The target is a KaiC-like domain-containing protein from a Euryarchaeota archaeon, and the sequence used here may be a single domain of it.

Target sequence: MDIDPRIGDVLKSLSINSSVQVRHGANNAFDIIGSVVRPLLLEFGLPGIYISASRAAIEVIDALMEEGIDPSPMHFIDLVSTSTIGGTDVSHTNISFIDSPVMLEAIMLRTMYFQRARPNEQMFVILDSVHALSIYNEPRLLAEYIHTFVNTFRRRNTLSILFTIPDQVAPEVLANMDLYCTELIDRGDLIIG

The binding site is mostly helical. On the target, Met108, Leu109, Met112, Tyr113, Leu141 and Tyr145 offer nonpolar surface, alongside a loop bearing Pro101 and Val102. Its charged residues include Glu105, Glu144, Arg110, Arg116, Arg155 and Arg156. The binder is a 63-residue, three-helix minibinder that meets this site mainly through its second and third helices.

Starting binder: MSLEEIAEEFGFDEEEIEEIARLGRFFIRRQARNGYRDLNPDDRRSLYDLFIERLQEIMEEAQ

Folding the sequences together gives this model.
Amino acid sequence: MDIDPRIGDVLKSLSINSSVQVRHGANNAFDIIGSVVRPLLLEFGLPGIYISASRAAIEVIDALMEEGIDPSPMHFIDLVSTSTIGGTDVSHTNISFIDSPVMLEAIMLRTMYFQRARPNEQMFVILDSVHALSIYNEPRLLAEYIHTFVNTFRRRNTLSILFTIPDQVAPEVLANMDLYCTELIDRGDLIIG
Amino acid sequence: MSLEEIAEEFGFDEEEIEEIARLGRFFIRRQARNGYRDLNPDDRRSLYDLFIERLQEIMEEAQ
Repeated sequence: MDIDPRIGDVLKSLSINSSVQVRHGANNAFDIIGSVVRPLLLEFGLPGIYISASRAAIEVIDALMEEGIDPSPMHFIDLVSTSTIGGTDVSHTNISFIDSPVMLEAIMLRTMYFQRARPNEQMFVILDSVHALSIYNEPRLLAEYIHTFVNTFRRRNTLSILFTIPDQVAPEVLANMDLYCTELIDRGDLIIG
Repeated sequence: MSLEEIAEEFGFDEEEIEEIARLGRFFIRRQARNGYRDLNPDDRRSLYDLFIERLQEIMEEAQ
């Protein structure tokens, strides 16, 4: 991972209920993951939820561990794995697997459950990624989901971070992200408006 | 089981009930696949029941 410290500096300047679109390229996803997660865990000390739609949660965990970033304060929601890991294997208690046609709704329901276990805690939620969800959802419904997602977490004092490759989402989805998210990070810079 | 009965069992407040109701409406629209075709009341009720069943499963798994 090539950690960009400018991303941490931008995140530090944001309000506790900001919603942030983080744009990245096709080949630098893990650099962005590390650049966002490291300051959230190590500098801000926040617990969080990582929604892994672009890759299996274990790939993110392994990459963070290789960088010396302990992911234990996070809970992972894995949307990619086609089988339940271990079934009764308690070594994966930090990963919930969703294998269901109710994918978007289940994400929100499980996230609400984990937040109830931590009432009054500031936390973050990372959606990795909007472009992965666009494969399975028509643009209008995905835009409605993003709106619901952002509003729900704003009301819950949750910092929301949504990863996007702009060229891999429909223009309607990208336009609605620009409308609903309070901030945009592009190439490590905070873009206002 | 109704949303109100689930809310009492799991201790959801009024704001949480409203959020879950919005997710239920979103679920119904997504399952309809056309998003804007009229659903008759029986189809809408059947999808709502499926959403409630799934909610209950998730909450029970989380215990």

All structures and binding outcomes here are computed predictions, not measurements. Each mutant is made from, and compared with, the working design, meaning the best one so far.

## Glu16Asp

The binder with Glu16Asp should bind the target about as avidly as the starting design, which remains the working design. In helix 2, Glu16 rests on target Met112 and forms salt bridges with Arg116 and Arg156. The shorter aspartate keeps Met112 and Arg156 but loses Arg116. Nearby, binder Glu19 trades its own Arg156 bridge for a hydrogen bond to target Thr152, so gains and losses may cancel.

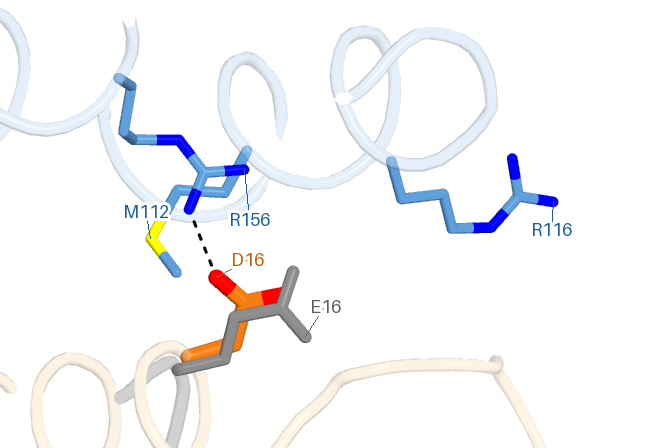
Glu16Asp beside target Met112, Arg116 and Arg156, with the old side chain gray, the new one orange and target residues blue. In every panel, a dashed line is a polar contact in that particular model; a bond that most other predictions lack is treated as absent in the text.

## Met59Phe

With Met59Phe present, the binder's hold is predicted to tighten. Met59, in helix 3, packs against target Tyr113; phenylalanine keeps that contact and also reaches Leu109. A broad, rigid ring probably covers this nonpolar surface better than a flexible methionine. The swap joins the working design.

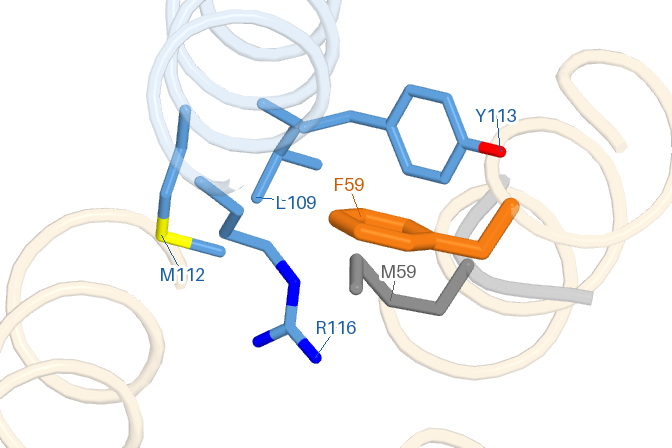
Met59Phe with target Leu109, Met112, Tyr113 and Arg116.

## Phe12Leu and Gln31Met

Given Phe12Leu and Gln31Met, the mutant is expected to fall short of the working design. Phe12, in the loop before helix 2, lies against target Met112 and Arg116, whereas leucine reaches only Arg116. At position 31 in helix 2, glutamine and methionine both merely graze target Pro101. Reduced packing is a plausible cause, but the two swaps cannot be separated, and neither is kept.

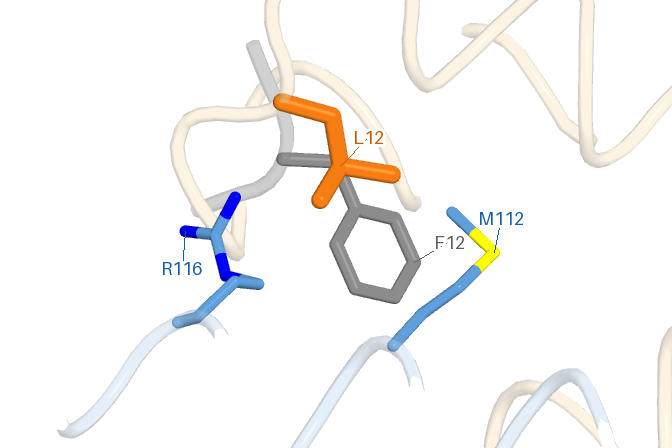
Phe12Leu with target Met112 and Arg116.

## Arg33Val and Ser46Ala

Predicted affinity following Arg33Val and Ser46Ala turns out higher. In helix 2, Arg33 touches target Leu141 and pairs with Glu144. Valine gives up the salt bridge but packs against both Leu141 and Glu138, and binder Phe27 gains contact with target Pro101. Position 46 has no lasting contact with the target, though alanine may stabilize helix 3. Either swap could be responsible, and both are carried forward.

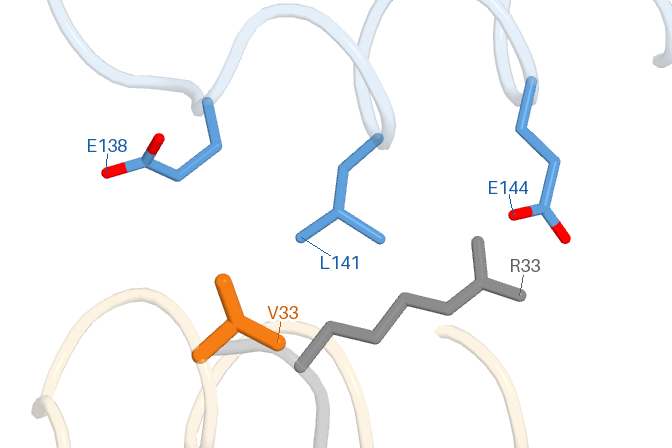
Arg33Val with target Glu138, Leu141 and Glu144.

## Gln31Lys

For the Gln31Lys mutant, modelled binding is weaker than that of the working design. Gln31 now donates a hydrogen bond to the backbone of target Pro101, and lysine finds no steady partner in its place. Binder Phe27 also loses Pro101, suggesting that the glutamine helps seat helix 2 against this loop. Gln31 stays.

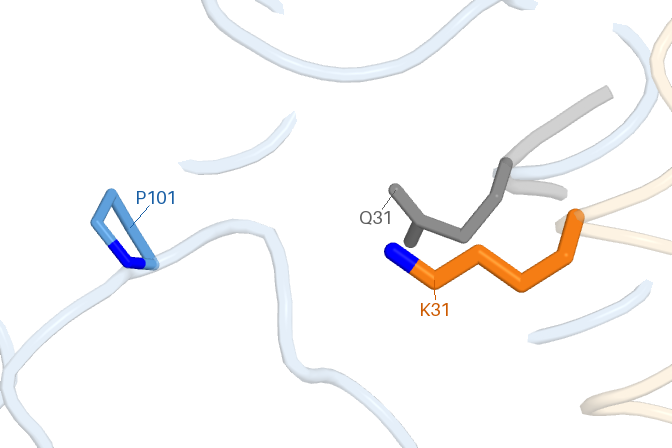
Gln31Lys near target Pro101.

## Ala62Phe

What Ala62Phe does, in the prediction, is reduce binding sharply. Ala62, just past helix 3, sits against target Tyr113. So does phenylalanine, while binder Phe27 loses its distant contact with target Pro101. The ring may be too bulky here, although the contacts do not explain so large a drop. The swap is discarded.

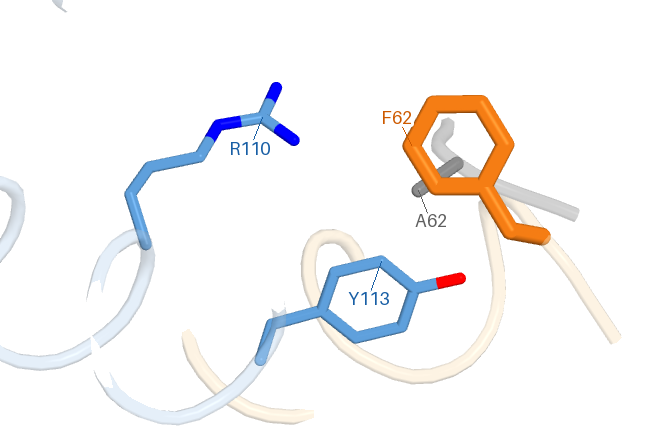
Ala62Phe with target Arg110 and Tyr113.

## Gly11Ser and Glu16Gln

The binder with Gly11Ser and Glu16Gln should bind far less avidly, and it is set aside. Loop residue Gly11 only brushes target Arg116, while Glu16 bridges to that arginine and packs against Met112. The mutant cannot be placed reliably on the target. Glutamine removes a charge that the earlier aspartate preserved, but serine may also strain a turn suited to glycine, so the cause is unresolved.

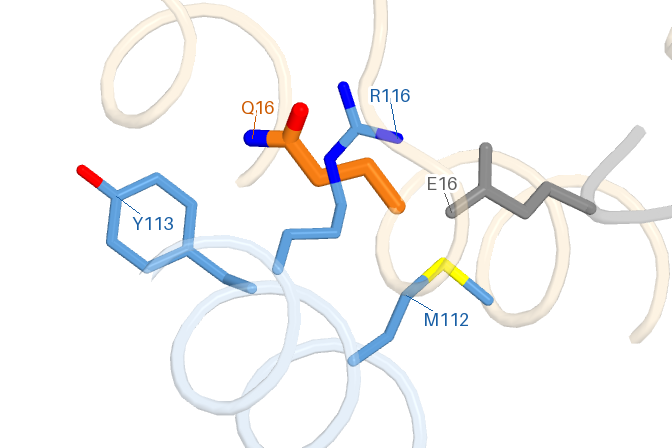
Glu16Gln, overlaid on the earlier design's pose, with target Met112, Tyr113 and Arg116.

## Leu55Gln

With Leu55Gln present, the binder's hold is predicted to loosen greatly. Leu55, in helix 3, packs against target Leu109, and with glutamine no dependable binding arrangement emerges. Burying a polar amide against leucine probably costs hydrogen bonds to water without replacing them. Leu55 is retained.

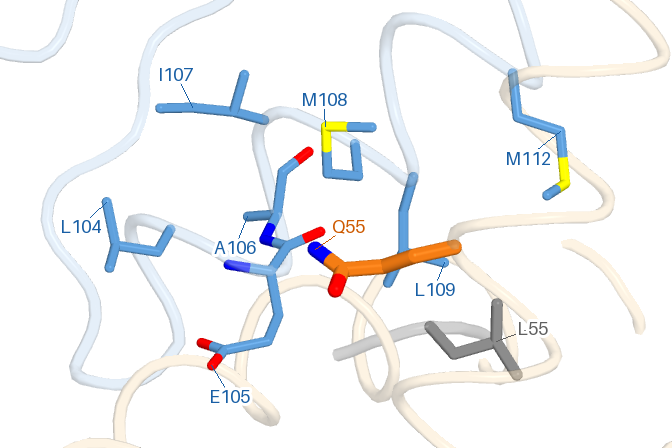
Leu55Gln, overlaid on the earlier design's pose, with the target stretch from Leu104 to Leu109, and Met112.

## Glu19Lys and Phe26Tyr

Given Glu19Lys and Phe26Tyr, the mutant is expected to fall far short of the working design. In helix 2, Glu19 touches target Met112 and pairs with Arg156, while Phe26 nestles among target Leu104, Glu105, Leu141, Glu144 and Tyr145. The mutant's position on the target is uncertain. Lysine could repel the arginine, and tyrosine's hydroxyl could crowd the pocket. Either might suffice, and both are dropped.

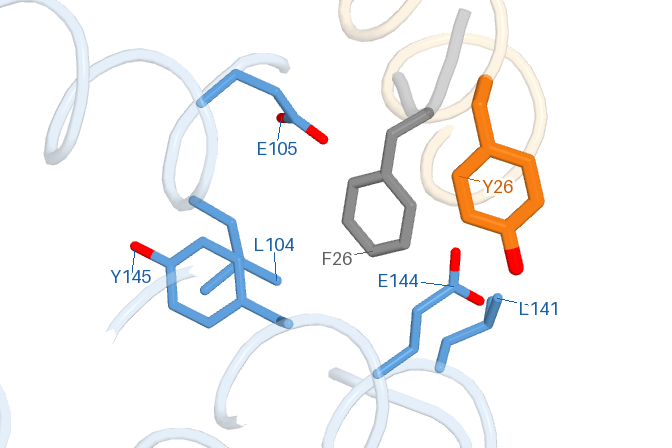
Phe26Tyr, overlaid on the earlier design's pose, with target Leu104, Glu105, Leu141, Glu144 and Tyr145.

## Phe12Tyr and Phe27Arg

Predicted affinity following Phe12Tyr and Phe27Arg turns out much lower, and neither swap is kept. Phe12 leans on target Arg116, and Phe27, in helix 2, covers target Pro101, Val102 and Glu105. No trustworthy complex is obtained for the mutant. Putting a charge on the largely nonpolar Pro101 and Val102 looks the harsher change, but the tyrosine may contribute.

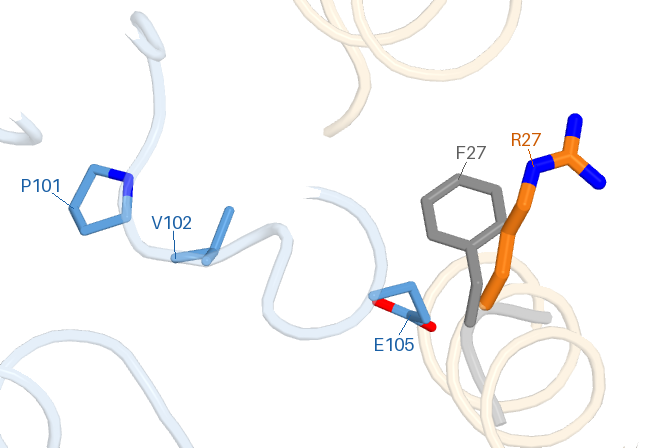
Phe27Arg with target Pro101, Val102 and Glu105.

## Gln31Glu and Leu50Arg

For the mutant with Gln31Glu and Leu50Arg, modelled binding is weaker. Both original residues meet target Pro101, Gln31 by its backbone hydrogen bond and Leu50 by packing from helix 3. Neither replacement stays in contact, and a charged glutamate cannot donate that bond. Binder Phe27 also loses target Pro101 and Val102, which a new bridge from binder Arg54 to target Glu105 apparently fails to offset. The pair is discarded, its separate effects unknown.

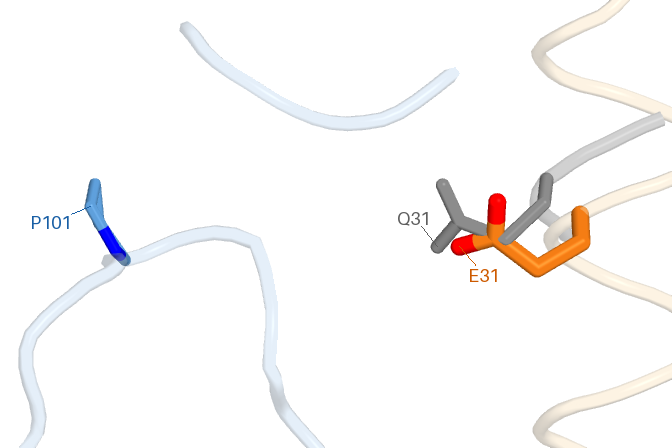
Gln31Glu near target Pro101.

## Phe27Ile

The predicted effect of Phe27Ile is to reduce binding steeply. Isoleucine keeps target Val102 and Glu105 but misses Pro101, and binder Arg30 loses target Leu104. Since isoleucine is also nonpolar, the position seems to need the reach and flat face of the ring. Phe27 stays.

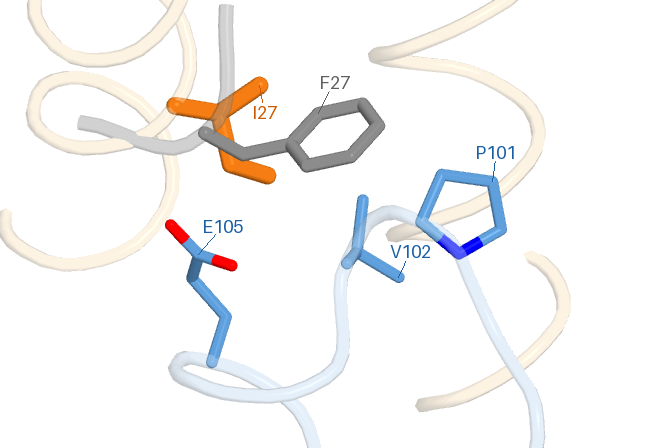
Phe27Ile with target Pro101, Val102 and Glu105.

## Phe26Ile

The binder with Phe26Ile should bind less avidly than the working design. Isoleucine still touches target Glu105 and Glu144 but loses Leu104, Leu141 and Tyr145, the pocket's hydrophobic lining. The smaller, branched side chain probably leaves the pocket underfilled, and the swap is not kept.

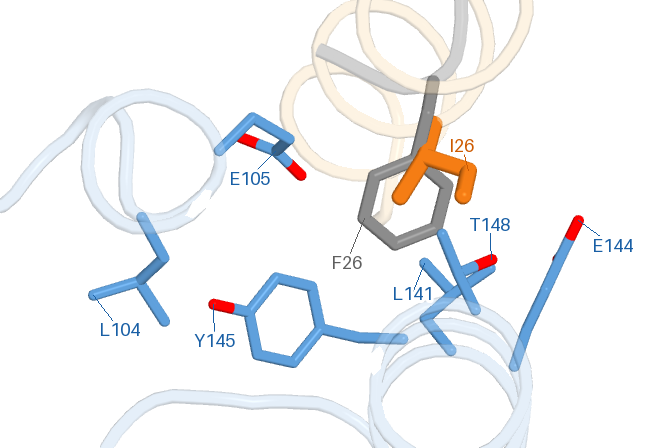
Phe26Ile with target Leu104, Glu105, Leu141, Glu144, Tyr145 and Thr148.

## Arg30Tyr and Arg54His

With Arg30Tyr and Arg54His present, the binder's hold is predicted to loosen markedly. From helix 2, Arg30 packs against target Leu104 and Leu141, bridges to Glu105 and hydrogen-bonds to the Pro101 backbone. Tyrosine keeps the packing but exchanges both polar links for a hydrogen bond to target Asn137. In helix 3, His54 loses the arginine's contact with target Val102 and barely reaches Leu109. Either loss could matter, and both arginines remain.

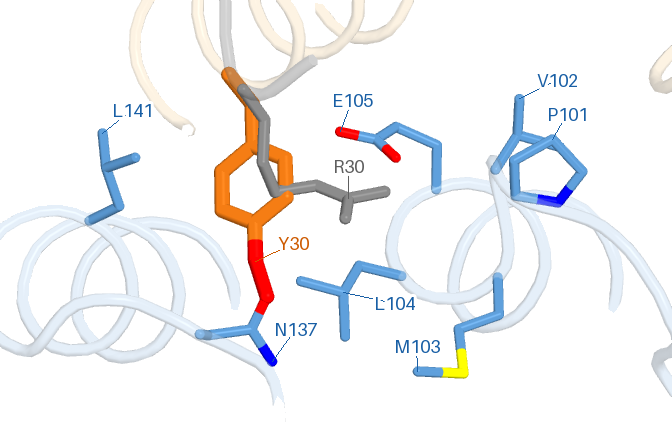
Arg30Tyr with the target stretch from Pro101 to Glu105, plus Asn137 and Leu141.

## Ala62Leu

Given Ala62Leu, the mutant is expected to fall well short of the working design, by a wide margin. Leucine keeps target Tyr113, adding a backbone hydrogen bond to it and packing against Arg110. Elsewhere, however, binder Leu23, Phe27 and Phe59 lose target Glu105, Pro101 and Met112, respectively. As with phenylalanine, bulk here may shift the whole binder. The swap is dropped.

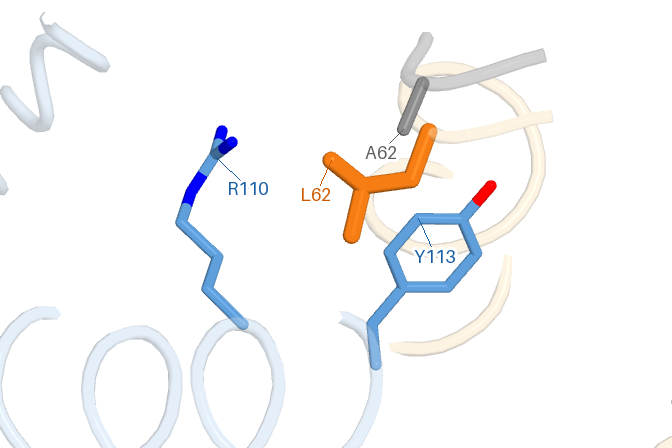
Ala62Leu with target Arg110 and Tyr113.

## Ala62Gly

Predicted affinity following Ala62Gly turns out higher. Glycine replaces alanine's packing against target Tyr113 with a backbone hydrogen bond, and binder Leu50 gains contact with target Val102. Leucine made that bond too, so the benefit more likely comes from small size or backbone freedom at the helix end. The swap is kept.

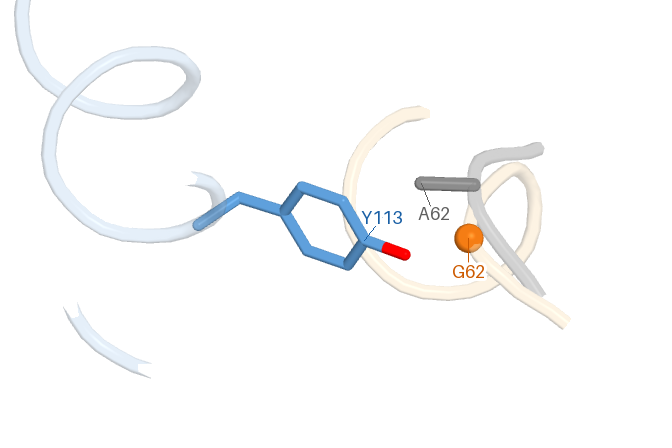
Ala62Gly beside target Tyr113.

## What the predictions favor

The best design overall carries Arg33Val, Ser46Ala, Met59Phe and Ala62Gly. It is predicted to bind far better than the start, with a confidently modelled interface.

Final binder: MSLEEIAEEFGFDEEEIEEIARLGRFFIRRQAVNGYRDLNPDDRRALYDLFIERLQEIFEEGQ

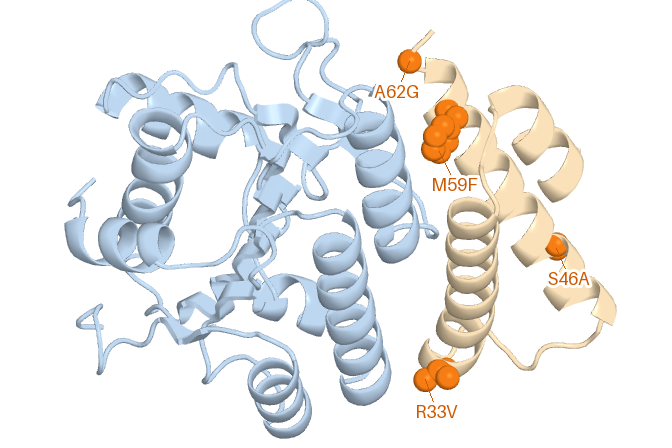
The final complex, with the target pale blue, the binder pale orange and side chains that differ from the start as orange spheres.

The predictions favor a hydrophobic center, with binder Phe26 in the pocket by target Leu141 and Tyr145, Phe27 over target Pro101 and Val102, Leu55 on target Leu109, and Phe59 against target Met112 and Tyr113. Around it, they favor binder Gln31 near the target's Pro101 loop and glycine at position 62. Evidence from paired swaps, which is less certain, supports acidic binder residues at 16 and 19 facing target Arg116 and Arg156, Arg30 facing target Glu105, Arg54 by target Val102, and Val33 with Ala46.

The changes to avoid in the binder are isoleucine in place of the rings at 26 and 27, a polar side chain at 55, lysine at 31 and bulk at 62, where extra local contact can come at the expense of the rest of the modelled interface.